The target, flavodoxin from a Candidatus Lokiarchaeota archaeon: MKSIIAFYTRTGNTKKVAELIEKQLNADTEEIIDKKNRSGFFGWLKSGYHATMGKTTEIGELKSDPSQYDIIILGTPNWNKRMTPAIRTYINRFKEDFKNVAIYCTAEGRGVDSLLGDLKELIGKEPIAKMGFIKKDAEENVLDIKIKEFTEKIQNSMKVD

The starting design, a 63-residue minibinder: MTKEELLEILKKQLSEVADLFGGNDEESIKEIAERIIEEASSEEEAFALAEQAIEVFKEEAAQ

Predicted complex (target, then binder):
């Protein structure tokens, strides 16, 4: 099983989850770089609007070819109940190359189901695993349990292949 | 004034562009107003940020 975690992060939360998943699966990682400046109050404001309106963006040069992997694990922060423009761009470009897909998001707590639905709809096939990692997970010491649950579902789905 | 009074004033001001957000406009407006209060160092700066936010949304919607 060859897996890659393709993720976007603005403040590092989605990357921290990617690192935990990577340790469990020994997966490759690709941080998808958004070329738009997302920093500051106005960057934050425009980011929410762009996500809400389903906008794409210009992304940085990729180091990996998603067609080389059995599993693509997609990760995005929750921007107003929608995926980030960087992840939307990545999916639009490569979804015909995806074999098996798992999805996760990082969120404050609300909008997880809406965001995971947004991802599934764009990908156009059923993910083999999906999970929302919320701020409360770390506060309640359940983050590691949820990571293990997510990664075991991925591993179990691939055992029959 | 109190933070709660400021929040309600900012929400009312930002509601001018609520139609640009679609069906979740009340939650988005509240979140934007809360962030403005967090960013601003004064009531005057908060009102300025709200006016600038309105102009940003109008510009983005016109594209």

The site is a helical stretch of the target rich in aromatic and greasy side chains, including F41, F42, W44, L45 and Y49. Around them lie the more polar K46 and H50 and the loop residues N80, K81 and R110. The starting design meets this surface with its second and third helices. Nothing here was measured: every structure and every effect on binding is computed.

Each trial makes several substitutions in the template, meaning the best design so far, which at first is the starting one.

Trial 1. Do S28V, K30R and F57L leave the target bound more firmly than the template does?

Prediction: yes, much more firmly, and this becomes the template. In helix 3, the binder's L57 rests against the target's L45 and Y49, as phenylalanine did. V28 gives up serine's hydrogen bond to the target's N80, and position 30 has no lasting contact either way. The binder's L20 and F21 now reach the target's Y49, and its A53 reaches F41, though its V56 loses L45. A smaller residue at 57 may let the helices settle closer, but no substitution is tested alone.

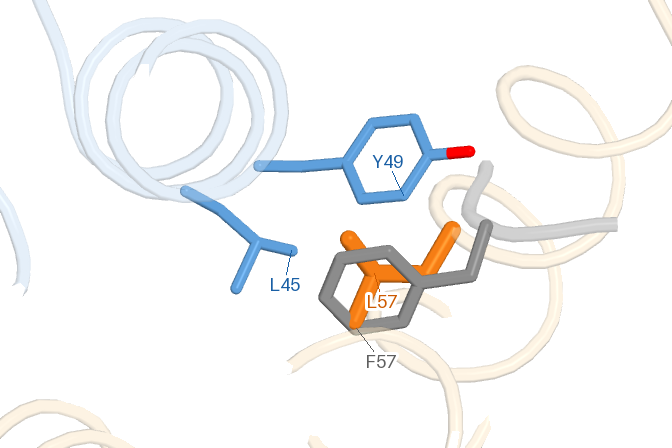
F57L beside the target's L45 and Y49, with the old side chain in gray, the new one in orange and target residues in blue. Dashes in these pictures mark polar contacts in a single prediction; the text follows the consensus of the predictions, so the two can differ.

Trial 2. Imagine the template with E27D, V56S and E60Q. How would its affinity compare?

Prediction: far lower, with no reliable placement on the target. In the template, E27 forms a salt bridge with the target's R110, V56 lies against its F42 and K46, and E60 hydrogen-bonds to its H50. Shortening the first, making the second polar and neutralizing the third could each do harm.

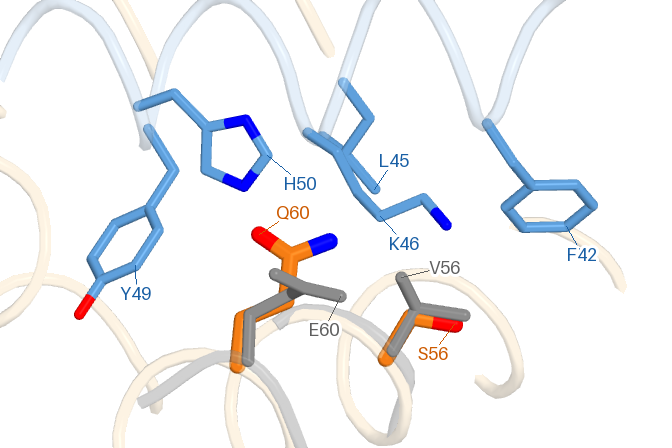
V56S and E60Q near the target's F42, K46 and H50, with the variant laid onto the earlier design's pose.

Trial 3. Could G22Y, Q52I and L57F boost binding?

Prediction: no, binding likely falls steeply, and the complex is too uncertain to read. The binder's G22 sits in a loop without steady target contact, but glycine allows turns that tyrosine makes poorly. Isoleucine replaces the glutamine against the target's F42, and position 57 regains its earlier bulk.

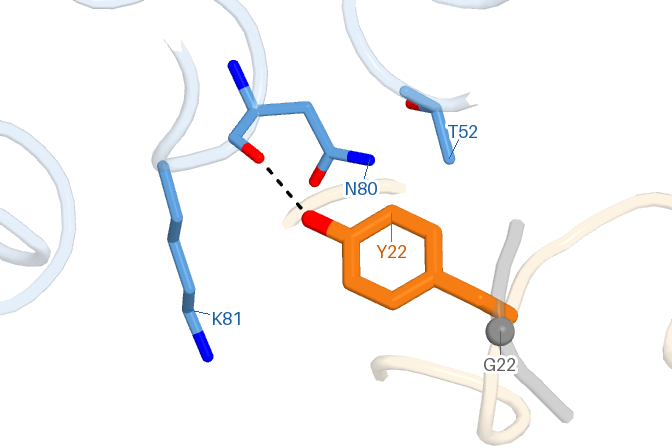
G22Y with the target's T52, N80 and K81.

Trial 4. Would K12A, I36V and L57Y give a firmer hold?

Prediction: no, a much looser one, without a trustworthy pose. The binder's K12, in helix 1, had no steady part in the interface. The likelier causes are trimming I36, which touches the target's F41, and putting a large ring with a hydroxyl against the target's L45 and Y49.

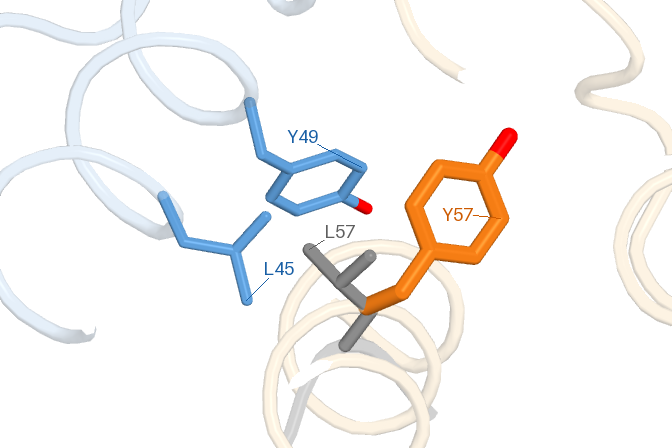
L57Y by the target's L45 and Y49, with the variant superimposed on the earlier design's pose.

Trial 5. What happens to affinity with E31K, I36E and V56F?

Prediction: it drops sharply, and no clear binding arrangement emerges. E31K reverses a charge beside the target's W44, while V56F adds bulk by its F42 and K46. I36E puts a carboxylate against the target's F41, which is probably costly because burying a charge means stripping away its water.

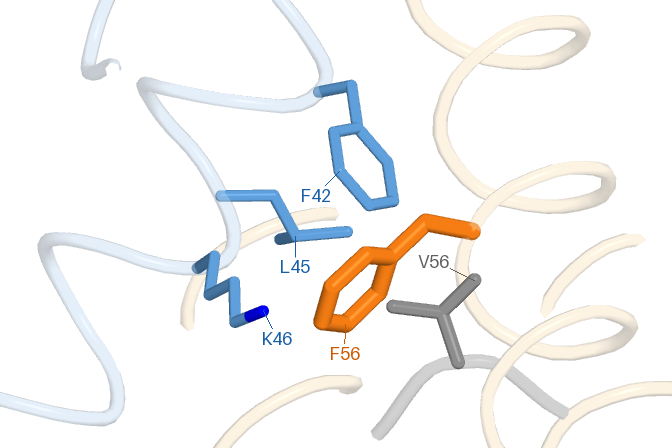
V56F next to the target's F42, L45 and K46.

Trial 6. Might F21L, E39R and Q52L strengthen binding?

Prediction: no, they likely weaken it greatly. The binder's R39 and L52 keep their predecessors' contacts with the target's F41 and F42, respectively. Its L21, however, loses the target's Y49 and only grazes T52 and N80, and its A53 loses F41. A new salt bridge from the binder's E60 to the target's K46 evidently does not compensate.

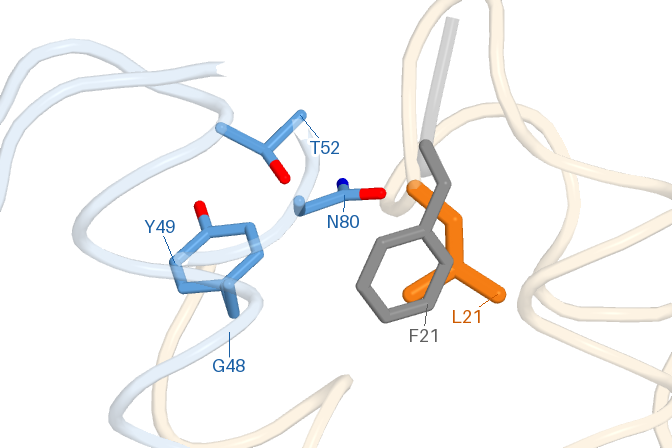
F21L among the target's G48, Y49, T52 and N80.

Trial 7. Is the target held more tightly with F21L, R35Y and E60P?

Prediction: no, far less tightly, and the pose is unresolved. The binder again gives up the ring that meets the target's Y49, and a rigid tyrosine replaces the flexible arginine along the target's F41 and W44. Proline at 60 cannot make glutamate's hydrogen bond to the target's H50 and may distort the end of helix 3.

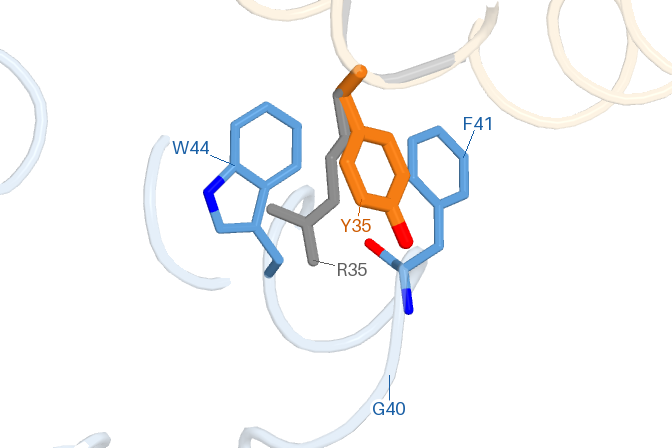
R35Y near the target's F41 and W44, with the variant laid onto the earlier design's pose.

Trial 8. How would a version carrying E27F, I36N and E60Q compare?

Prediction: much lower affinity, with no dependable docking. Phenylalanine cannot form a salt bridge with the target's R110, and asparagine offers its F41 a polar amide in place of hydrocarbon. Glutamine at 60 can still hydrogen-bond in principle, but lacks the negative charge that may suit the target's K46 and H50.

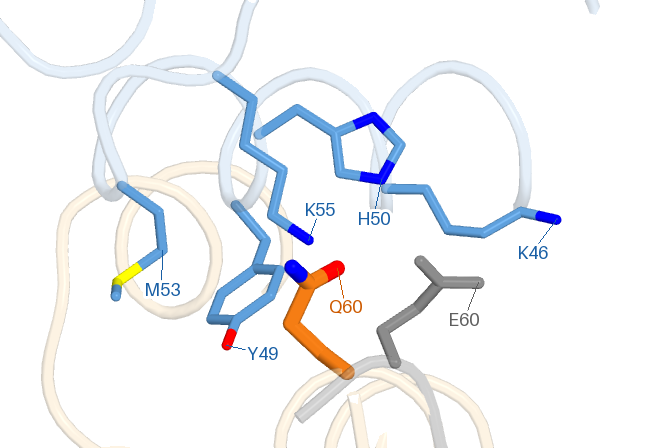
E60Q by the target's K46, Y49 and H50, with the variant overlaid on the earlier design's pose.

Trial 9. Could L20I, L49M and Q52H improve binding?

Prediction: no, binding likely suffers badly. Yet the binder's I20, M49 and H52 still touch the target's Y49, F41 and F42, respectively. Its V56 even regains the target's L45, and its E60 forms a salt bridge with K46. The contacts do not explain this result.

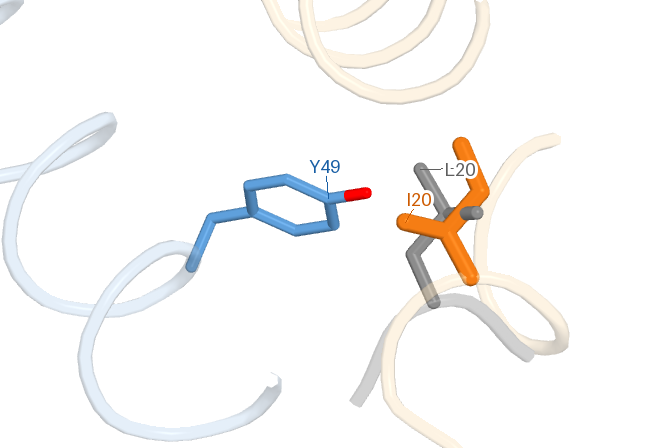
L20I beside the target's Y49.

Trial 10. Do N24A, E31N and R35K make for a firmer grip?

Prediction: yes, plainly firmer, and this becomes the template. In helix 2, the binder's K35 lies along the target's F41 and W44 as arginine did, while the shorter N31 only brushes W44. Loop position 24 still has no steady contact. The binder's F21 adds the target's T52 and its V56 regains L45, while its L20 slips from Y49. Lysine's hydrocarbon stem may suit the two rings, but the gain belongs to the substitutions as a group.

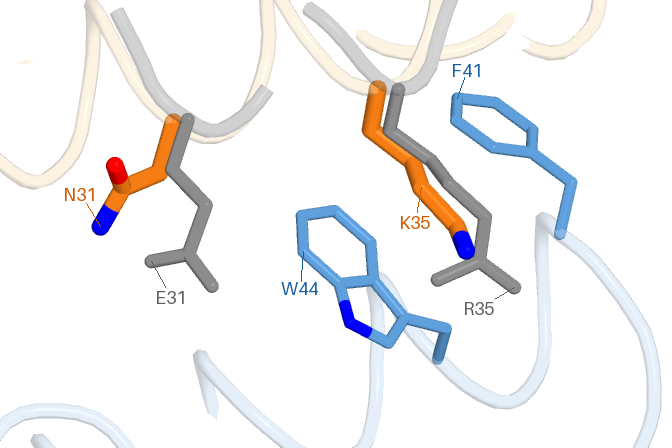
R35K and E31N with the target's F41 and W44.

Trial 11. Picture this template with F21Y, V56F and E60Q. Where does affinity go?

Prediction: a long way down. The binder's Y21 only skims the target's Y49 and T52, where phenylalanine sat snugly. Its F56 keeps the target's K46 but loses F42 and L45, and its Q60 keeps Y49 but loses K46 and the hydrogen bond to H50. Here, larger side chains come with less contact, perhaps because they hold the surfaces apart.

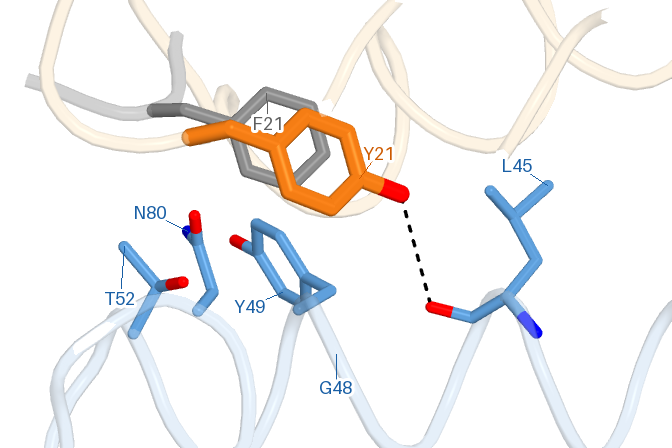
F21Y near the target's L45, Y49 and T52, with the old binder laid onto the new pose.

Trial 12. Can N31S, K35I and E60D enhance binding?

Prediction: no, they likely cut it severely, leaving the binder's placement in doubt. Its N31 had little contact to lose. Isoleucine at 35 is shorter and more branched than the lysine spanning the target's F41 and W44. Aspartate keeps the charge at 60, but may be too short to reach the target's H50.

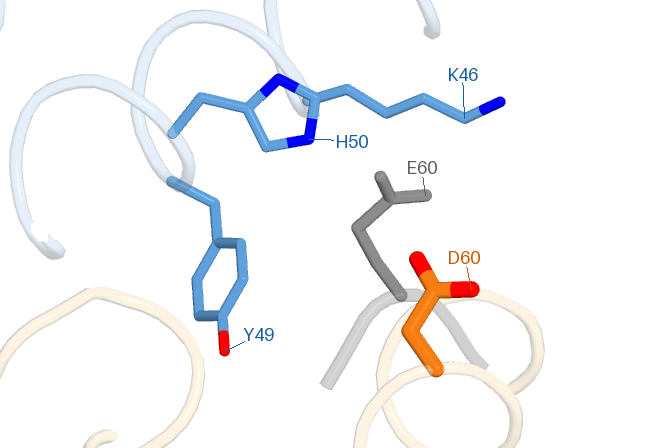
E60D by the target's K46, Y49 and H50, with the variant laid onto the earlier design's pose.

Trial 13. Would D25R, E27R and A61V secure the target more firmly?

Prediction: no, much less firmly. The template's E27 forms salt bridges with the target's K81 and R110. Arginine loses them and, despite a hydrogen bond to the target's N80, brings its positive charge close to K81, so repulsion is a plausible cause. Positions 25 and 61 stay marginal, and the binder's E39 loses the target's F41.

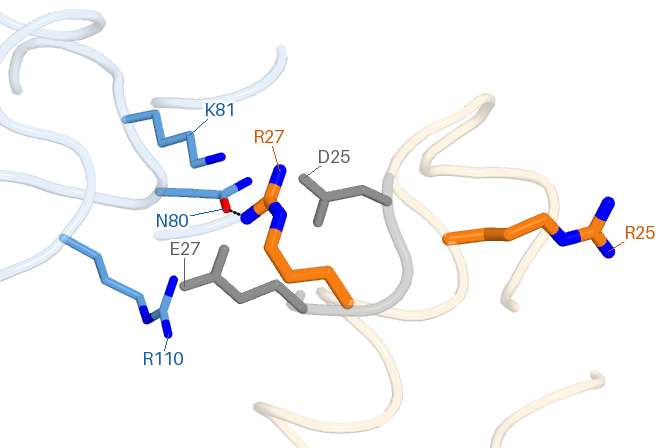
E27R and D25R with the target's N80, K81 and R110.

Trial 14. Suppose the only changes are F21Y, E27D and L57F. How does affinity compare?

Prediction: it is far lower. The binder's D27 keeps the salt bridges, its Y21 hydrogen-bonds to the target's N80 and the backbone of Y49, and its V28 now meets N80. But its F57 loses the target's Y49, its A53 loses F41 and its E60 loses K46. The new polar bonds seem not to make up for a poorer fit along helix 3.

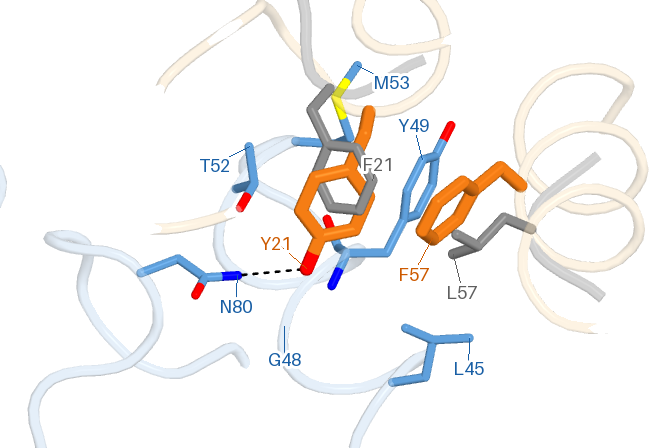
F21Y and L57F around the target's L45, G48, Y49 and N80.

Trial 15. Could I36Y, L49I and L57F boost binding?

Prediction: no, a large loss is likely, and no convincing pose appears. The binder's I36 and L49 both touch the target's F41, so these substitutions enlarge one of its neighbors and reshape another. Position 57 again carries a ring. All three side chains remain largely hydrophobic, which suggests that shape matters too.

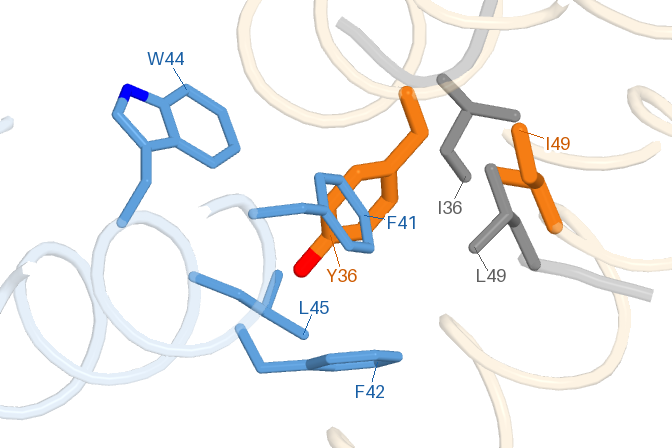
I36Y and L49I near the target's F41, F42 and W44, with the variant overlaid on the earlier design's pose.

Trial 16. Do K35E, A53S and V56E tighten the complex?

Prediction: no, they loosen it greatly, and its geometry is uncertain. In the template, these positions cover the target's F41, F42, W44 and L45. Adding carboxylates and a hydroxyl probably makes that greasy patch expensive to bury, even with the target's positive K46 near position 56.

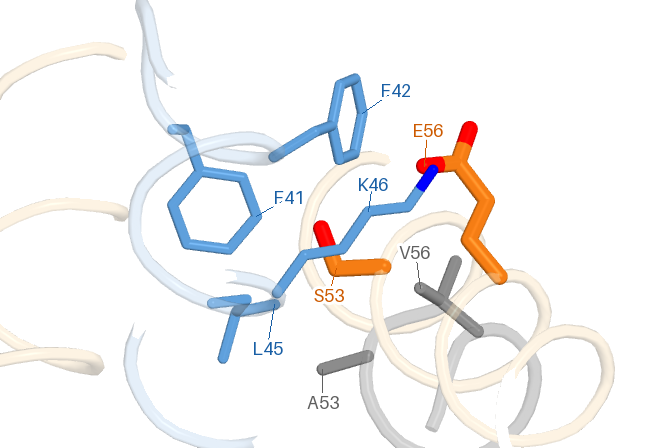
A53S and V56E with the target's F41, F42, L45 and K46.

Trial 17. Consider L20Q, D25S and E27L. What becomes of affinity?

Prediction: it falls a great deal. The binder's Q20 makes fuller contact with the target's Y49, and S25 remains outside the interface. But L27 forfeits the salt bridges to the target's K81 and R110, and the binder's E39 loses F41. Together with trial 13, this suggests that the negative charge at 27 is useful.

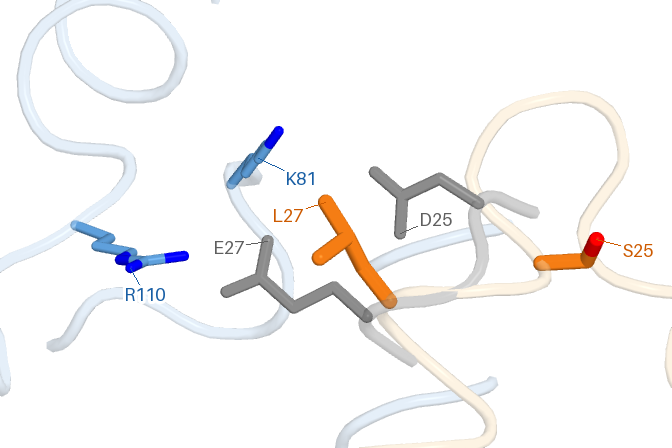
E27L and D25S near the target's K81 and R110.

Trial 18. Might F21K, K35Q and Q52H raise binding strength?

Prediction: no, they likely lower it drastically, with no settled pose. A charged lysine replaces the binder's ring against the target's Y49 and T52, and glutamine offers its F41 and W44 a shorter hydrocarbon stem. Histidine at 52 stayed against the target's F42 in trial 9, but that variant also fared poorly.

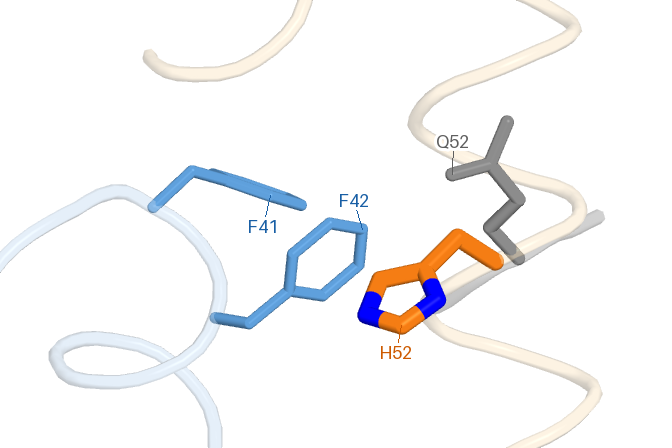
Q52H by the target's F41 and F42, with the variant laid onto the earlier design's pose.

Trial 19. Is the target bound more firmly with N31L, K35Y and E60I?

Prediction: no, far less firmly, and the binder cannot be placed with confidence. Leucine and tyrosine add bulk beside the target's W44, possibly crowding it. Isoleucine at 60 could still touch the target's Y49, but has no side-chain group to hydrogen-bond with H50.

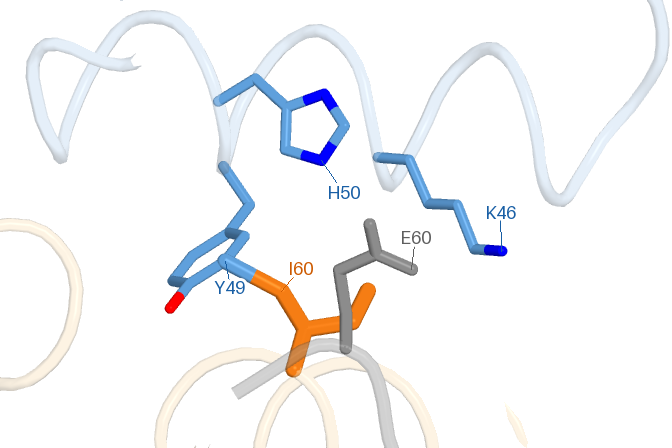
E60I beside the target's K46, Y49 and H50.

The best design overall comes from trial 10 and carries N24A, S28V, K30R, E31N, R35K and F57L. It is predicted to bind far better than the starting design, with a confidently modelled interface.

Its sequence: MTKEELLEILKKQLSEVADLFGGADEEVIRNIAEKIIEEASSEEEAFALAEQAIEVLKEEAAQ

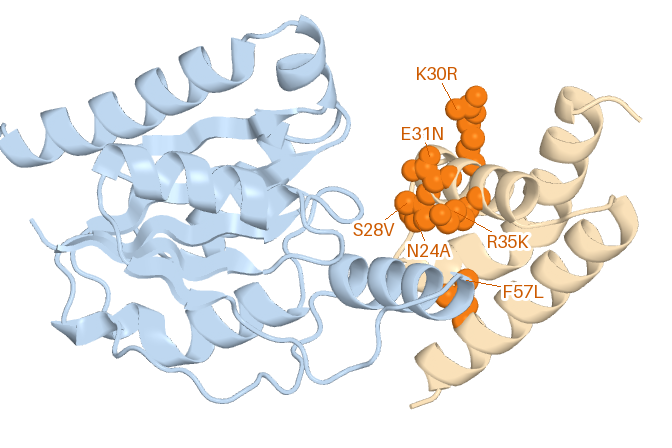
The whole final complex, with the target in pale blue, the binder in pale orange and side chains that differ from the start as orange spheres.

So what does this target want? The predictions favor a close-fitting, mostly aliphatic surface over its F41, F42, W44, L45 and Y49. On the binder, that means I32, I36, L49, a small A53, V56 and L57, with the flexible K35, E39 and Q52 lying against the target's rings. From helix 1, they favor a plain phenylalanine at 21 against the target's Y49 and T52.

At the edges, the predictions favor glutamates: the binder's E27 to pair with the target's K81 and R110, and its E60 to lie along K46 and Y49 and hydrogen-bond to H50.

They disfavor rings at binder positions 35, 36, 56 and 57, polar or charged groups at 36, 53 and 56, and replacing F21, E27 or E60, even with a close relative. Because substitutions always came in groups and I32 was never varied, these preferences are inferences from patterns across the trials.